The target is phosphopantetheine adenylyltransferase.

Target sequence: MNLNNRMAVCPGSYDPVTNGHLDVIGRAAAIFDEVVVGVVNLPIRKGKTLFTAEERIGFIERATEHLGNVRAEAFSNLLVDFAQDLGAKSIVKGLRAISDFEYELEMHQLNRRQAPDVESVYLMASPQYSFLSSSGVKELATFGGNIQDLVPDYVAARLKEELSR

Starting nanobody, numbered sequentially along the chain: QVQLVESGGGLVQPGGSLRLSCAASGITFSISWAGWYRQAPGKQRELVARSYTPDITIYADSVKGRFTISRDNDKSTVYLQMNSLKPEDTAVYYCNIARTDMFTDILSESWGQGTQVTVSS

In silico complex, binder last:
Amino acid sequence: MNLNNRMAVCPGSYDPVTNGHLDVIGRAAAIFDEVVVGVVNLPIRKGKTLFTAEERIGFIERATEHLGNVRAEAFSNLLVDFAQDLGAKSIVKGLRAISDFEYELEMHQLNRRQAPDVESVYLMASPQYSFLSSSGVKELATFGGNIQDLVPDYVAARLKEELSR
Amino acid sequence: QVQLVESGGGLVQPGGSLRLSCAASGITFSISWAGWYRQAPGKQRELVARSYTPDITIYADSVKGRFTISRDNDKSTVYLQMNSLKPEDTAVYYCNIARTDMFTDILSESWGQGTQVTVSS
Repeated sequence: MNLNNRMAVCPGSYDPVTNGHLDVIGRAAAIFDEVVVGVVNLPIRKGKTLFTAEERIGFIERATEHLGNVRAEAFSNLLVDFAQDLGAKSIVKGLRAISDFEYELEMHQLNRRQAPDVESVYLMASPQYSFLSSSGVKELATFGGNIQDLVPDYVAARLKEELSR
Repeated sequence: QVQLVESGGGLVQPGGSLRLSCAASGITFSISWAGWYRQAPGKQRELVARSYTPDITIYADSVKGRFTISRDNDKSTVYLQMNSLKPEDTAVYYCNIARTDMFTDILSESWGQGTQVTVSS
């Protein structure tokens, strides 16, 4: 394997991207020479996404344009295969708490069986985002909760537009 | 592995109150989302309230101002205080505990067995 140890993949559904995601992506961009934000494009797995893969990529690209070393790309294959296809050595994810690590350790061991040369790298999430996920943001928006500090402003506007349809 | 034990349901007259409890075991409760759903006969299960943290909660419009969700992380228990009950609140109420991940979103959900709430004269 000629994997690039200076390249990382930050995978997720990003439906939509949140400030918690962007915090982790930004910290990965400070550590690695290149970060590819891998946007999962498997609509059947969890039902339909709120935003298309192209919309989700657009949100990420706009939010990360200041970083210079971040790009977004959709994928529909196994994560480790996607990382190998890019030549990336590392998959980077955020952790909120020690209990998340037990789940992530199991997933890491499964990934190593498929691609032993691809490493998992975990960054501790900022405390203010410890509860945060895309489903939580969507649920808050649906029920009239405040999302202004949880996603970029243009994402908040798009969420309100989509959820009013 | 994860066990949810609901209690507090019953028969009550309109305008009455009930307090539902759901005790969780086999999960790290303090970082889990905890919620209450309900399902009336022939209807889809609907979210009633959710607690993301002790301070961040949501409610269905039909119960705002009447129901209060709360949690006690030391006892791994989520509560639903139901006041000013109406016949329309009659349903089986289900406790829901969700583990989440920032990137995968919801990792797993666990559901209680349900507790019947009946509001009638």

All structures and binding outcomes here come from computation, and none has been measured.

## Round 1

Against the starting baseline, the Y52D variant loses heavily on predicted affinity. In CDR2, Tyr52 hydrogen-bonds to the target's Glu139 and rests against Leu140, whereas the variant has no reliable modelled placement. Aspartate probably fails by removing the ring and bringing negative charge near a glutamate.

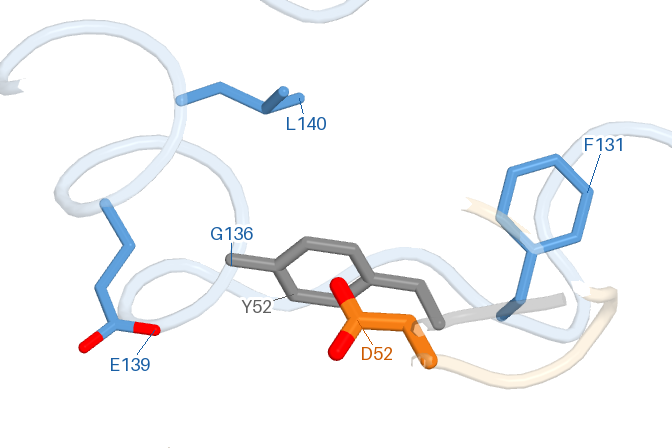
Y52D near target Phe131, Gly136, Glu139 and Leu140, with the old side chain gray, the new one orange and target residues blue. Each close-up shows one of several predicted models, with close polar atoms joined by dashes; some don't hold up in repeat predictions, and the text doesn't count them.

## Round 2

The predicted verdict on W33H+T100D+L107T is sharply reduced binding. Trp33 in CDR1 normally bonds to the backbone of target Phe131 and covers Ser133, Ser135 and Gly136. In CDR3, Thr100 bonds to target Arg96, and Leu107 meets target Tyr103. The variant cannot be placed confidently, and blame cannot be divided.

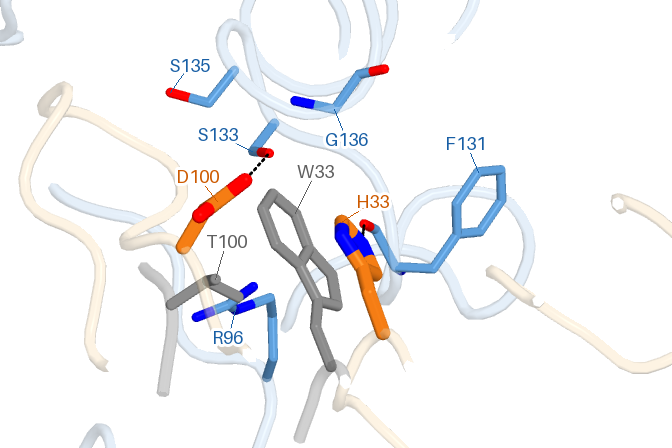
T100D and W33H with target Arg96, Phe131, Ser133, Ser135 and Gly136.

## Round 3

Taken together, R99Y+F103Y appear to favor binding in the model, and become the baseline. The binder's Tyr99 hydrogen-bonds to target Asp100, where arginine reached the Ser99 backbone. The binder's Tyr103 keeps phenylalanine's contacts with His21, Lys93 and Gly94, trades Tyr14 and Val24 for Gly12, and adds hydrogen bonds to Ser13 and the Gly94 backbone. A hydroxyl-bearing ring plausibly suits this partly polar pocket, though either mutation could explain the gain.

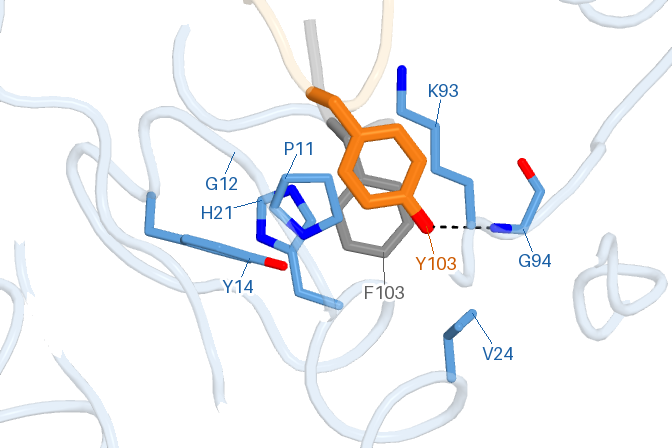
F103Y among target Gly12, Tyr14, His21, Val24, Lys93 and Gly94.

## Round 4

With S32Y+Y59K+Y99R in place, the binder is predicted to outperform the baseline, and all three carry forward. The restored Arg99 forms a salt bridge with target Asp100 in place of tyrosine's hydrogen bond, although it also approaches the positive Arg96. Binder position 32 has no lasting contact, and 59 only grazes target Phe143, before and after. The salt bridge is a plausible but unisolated cause.

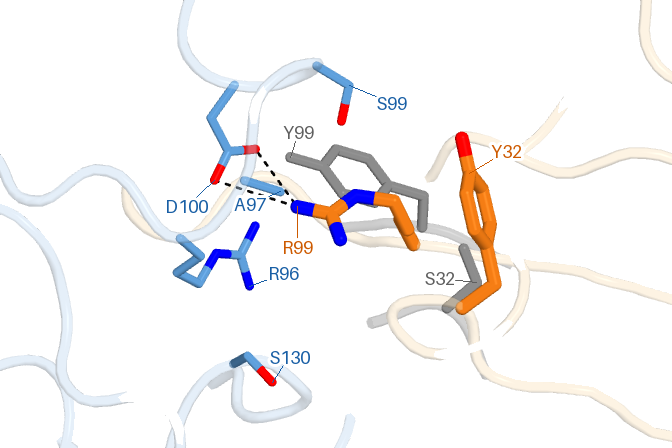
Y99R and S32Y near target Arg96, Ser99 and Asp100.

## Round 5

If I31P+Y52D+Y103L is tested, it is expected to come out far behind the baseline. No dependable binding geometry emerges. The binder's Ile31 was only marginally in contact, but leucine removes the pocket ring and its hydroxyl, and Y52D has already proved damaging alone in the model.

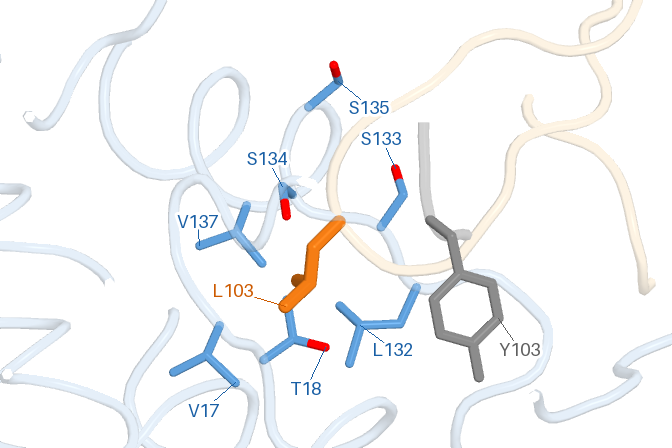
Y103L, with the variant laid onto the earlier design's pose, near target Val17, Thr18 and Leu132 to Ser135.

## Round 6

Against the baseline, the D101N variant loses on predicted affinity. The binder's Asp101 sits near target Glu104, so neutralizing it might seem helpful. Yet asparagine only brushes its neighbours, and despite some new packing elsewhere, the binder's Thr100 loses its bond to Ser133 and its Tyr103 leaves Gly12. Aspartate may help position CDR3.

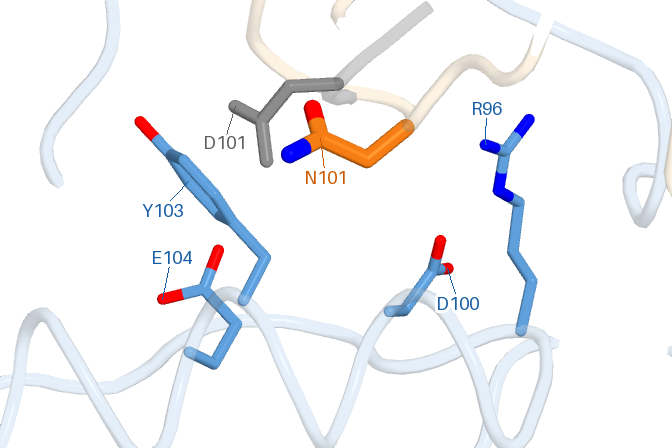
D101N beside target Arg96, Asp100, Tyr103 and Glu104.

## Round 7

The computed verdict on R99K+D101W+D105N is greatly reduced binding, with no trustworthy placement. These CDR3 mutations alter the partner of target Asp100, insert a bulky ring near Glu104, and neutralize the aspartate that bonds to Ser135. That serine starts a helix, where negative charge is often welcome, but the individual effects are unresolved.

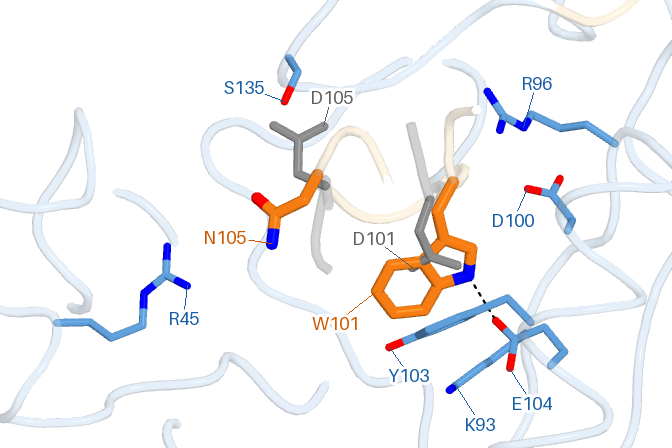
D101W and D105N near target Arg96, Asp100, Glu104 and Ser135.

## Round 8

Taken on its own, I106K appears to favor binding in the model, and it joins the baseline. Neither isoleucine nor lysine holds a persistent target contact at this CDR3 position, so the contacts do not explain the gain. Lysine may simply suit an exposed site better.

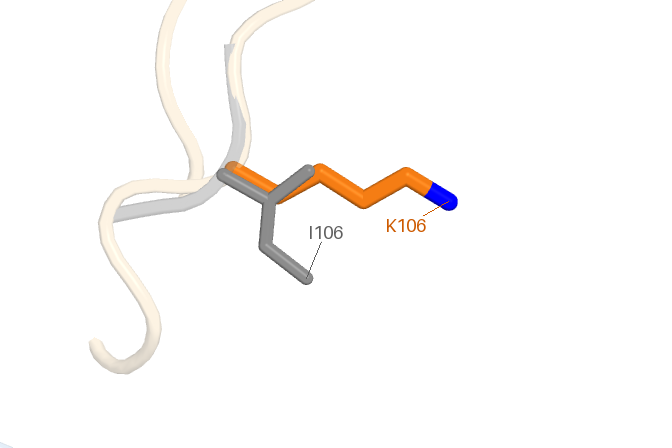
I106K, with no target residue close enough to draw.

## Round 9

With I31L+W33H+T100Y in place, the binder is predicted to underperform the baseline badly. Its Leu31 meets target Ala97, and His33 keeps the Phe131 backbone bond but no longer covers Ser135 and Gly136. Its Tyr100 exchanges the Ser133 bond for contacts with Ser135 and Glu139, while its Asp105 loses packing on Ser134 and Ser135. The new contacts seemingly fail to repay these losses.

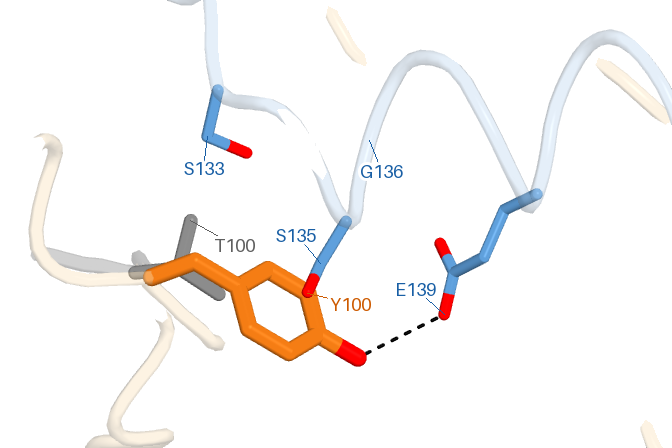
T100Y beside target Ser133, Ser135, Gly136 and Glu139.

## Round 10

If Y52F+I56V+Y103E is tested, it is expected to come out behind the baseline. The binder's Phe52 retains its packing but cannot hydrogen-bond to target Glu139, and the shorter Val56 no longer reaches Phe131. Its Glu103 gives up Gly12 and His21 and brings negative charge near target Glu104. Each change could contribute.

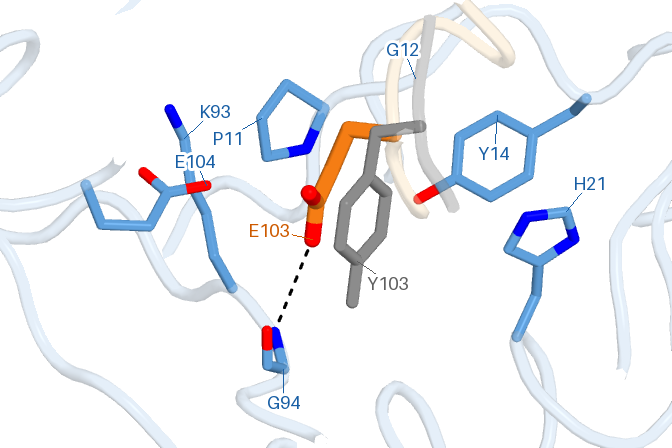
Y103E among target Pro11, Gly12, His21, Lys93, Gly94 and Glu104.

## Round 11

Against the baseline, the T53S+S108L variant loses on predicted affinity. Serine in CDR2 still touches target Phe131, as threonine did, and binder position 108 stays without a regular partner. The missing methyl or an exposed leucine could matter, but the contacts give no clear explanation.

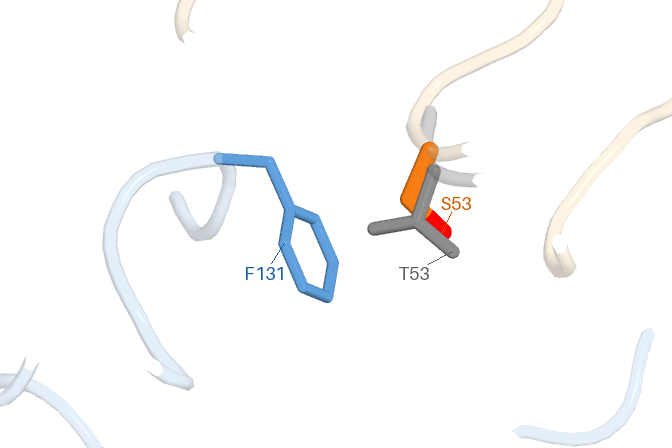
T53S beside target Phe131.

## Round 12

The modelled verdict on Y52F+T53F+I58F is much weaker binding. Within CDR2, Phe53 still meets target Phe131, but Phe52 keeps only Leu140 and Phe58 only Phe143. The binder's Trp33 also loses its backbone bond to Phe131. Despite a new salt bridge from binder Asp105 to Lys138, three phenylalanines seem to fit this surface poorly.

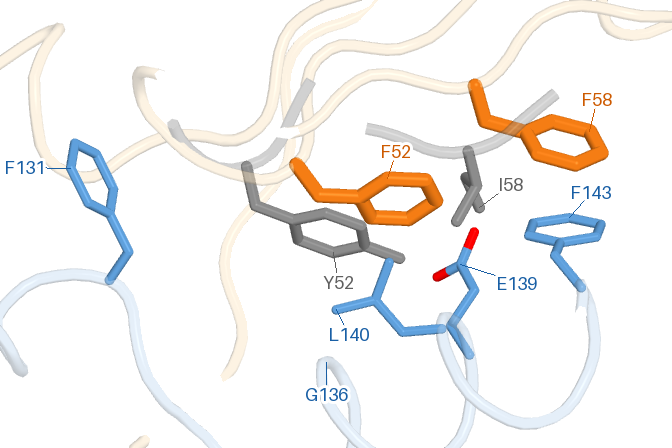
Y52F and I58F against target Phe131, Gly136, Glu139, Leu140 and Phe143.

## Round 13

Taken on its own, I58F appears to disfavor binding strongly in the model. The binder's Ile58 lies against Glu139, Leu140 and Phe143 on a target helix, while phenylalanine reaches only Phe143. A compact, branched side chain probably fits here better than a flat ring, and this mutation could account for much of the previous round's loss.

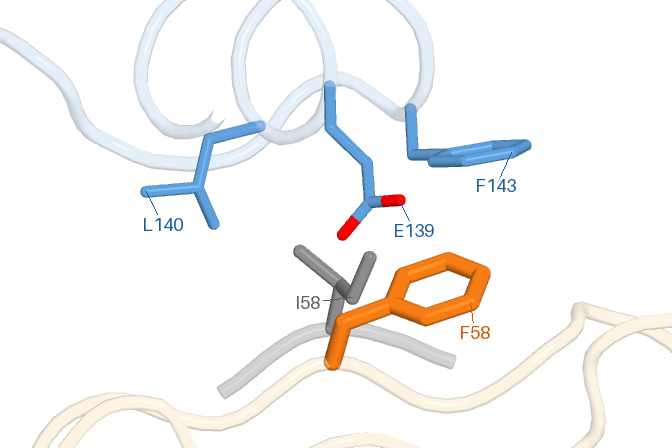
I58F against target Glu139, Leu140 and Phe143.

## Round 14

With Y52E+Y103N in place, the binder is expected to fall far short of the baseline, and its position on the target is uncertain. Two anchoring rings disappear together, one from beside target Glu139 and one from the His21 pocket. Like aspartate, glutamate at 52 probably repels Glu139.

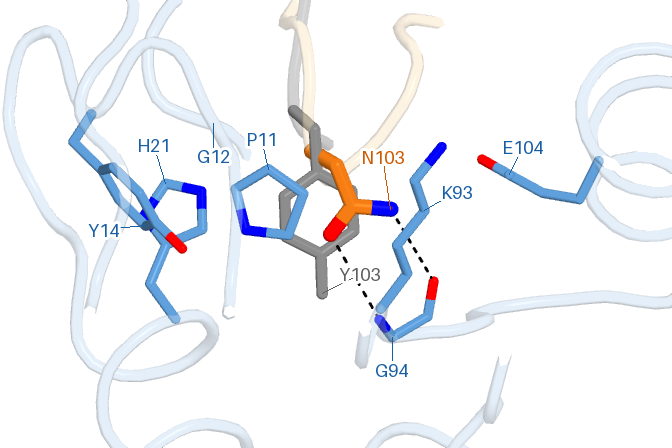
Y103N among target Gly12, Tyr14, His21, Lys93 and Gly94.

## Round 15

If T53V+I56R+D101L is tested, it is predicted to come out well behind the baseline. The binder's Val53 barely reaches target Phe131, and its Arg56 leaves that ring for Leu150 and the Asn146 backbone while keeping Leu140. Its Leu101 meets target Tyr103. Binder Tyr52 also loses Phe131, so a weaker hold on that ring may outweigh the additions.

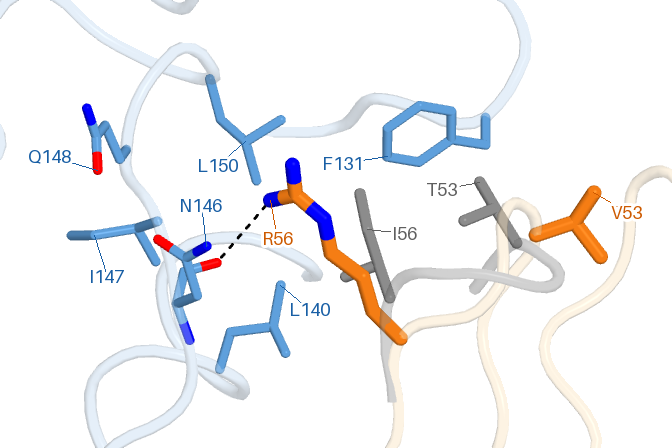
I56R and T53V near target Phe131, Leu140, Asn146 and Leu150.

## Round 16

Against the baseline, the Y32R+T57V variant loses substantially on predicted affinity. The binder's Tyr32 and Thr57 only skim target Ser99 and Leu140, respectively, and their replacements make no consistent contact. Such small changes do not explain the drop, though CDR1 or CDR2 shape might be affected.

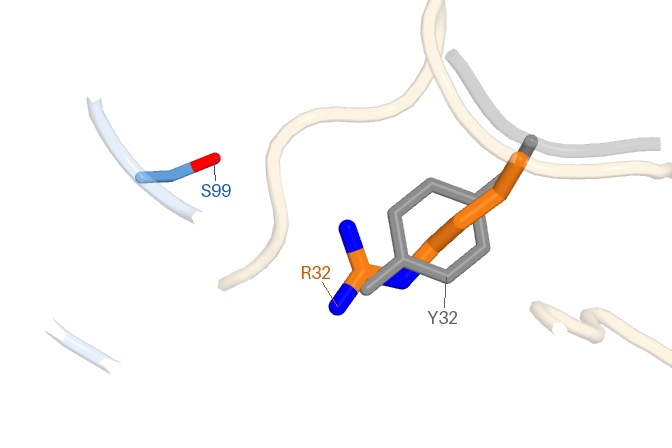
Y32R near target Ser99.

## Round 17

The predicted verdict on P54D+M102I+Y103F is reduced binding. Binder position 54 stays clear of the target. Its Ile102 keeps Arg96 and the main-chain bond to His21, but loses methionine's packing on Gly20 and His21. Its Phe103 still fills the pocket, without the hydroxyl that bonded to the Gly94 backbone. Either loss could matter.

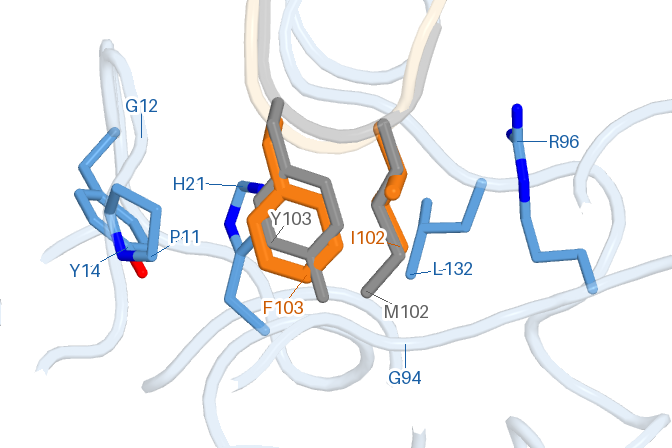
Y103F and M102I near target Gly12, His21, Gly94 and Arg96.

## Round 18

Taken together, D101R+Y103R appear to disfavor binding in the model. The binder's Arg101 rests on target Tyr103, and its Arg103 forms a salt bridge with Glu104. However, Arg103 also approaches the positive Lys93 and loses the Gly12 and His21 packing and the Gly94 bond. The charge pair seems insufficient compensation.

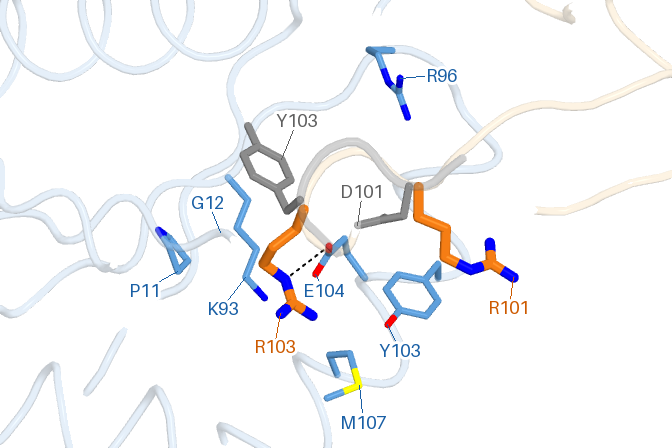
Y103R and D101R near target Pro11, Lys93, Arg96, Tyr103 and Glu104.

## What the predictions favor

The best design is the baseline from round 8, carrying S32Y+Y59K+F103Y+I106K. It has a confidently modelled interface and is predicted to bind far better than the starting nanobody.

Final sequence: QVQLVESGGGLVQPGGSLRLSCAASGITFSIYWAGWYRQAPGKQRELVARSYTPDITIKADSVKGRFTISRDNDKSTVYLQMNSLKPEDTAVYYCNIARTDMYTDKLSESWGQGTQVTVSS

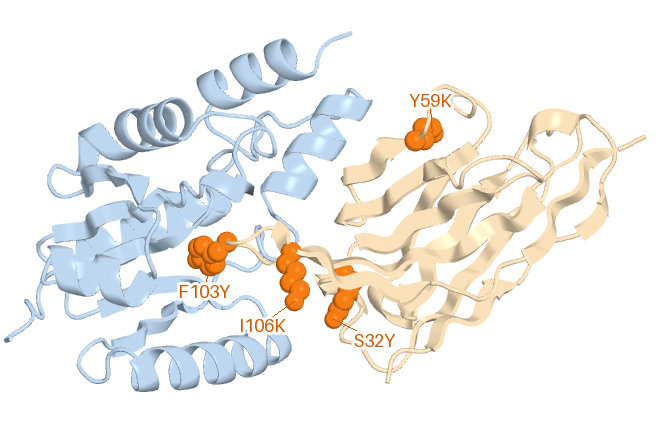
The whole final complex, with the target pale blue, the binder pale orange and side chains that differ from the start as orange spheres.

In CDR3, the predictions favor tyrosine at 103, combining a ring against target Gly12, His21 and Lys93 with a hydroxyl for the Gly94 backbone. Flexible Met102 lies against the target's Gly20 and His21, Arg99 pairs with its Asp100, and small polar Thr100 and Asp105 bond to its Ser133 and Ser135. Aspartate is preferred to asparagine at 101, and lysine to isoleucine at 106.

Across the target surface from Phe131 to Phe143, they favor a large ring at binder position 33, tyrosine at 52 and arginine at 50 to engage Glu139, and compact branched residues at 53, 56 and 58.

The clearest things to avoid are an acid at 52 and phenylalanine at 58. Variants replacing Tyr103, shrinking Trp33 or loosening the hold on target Phe131 also fare worse in the predictions, although those changes always come with others.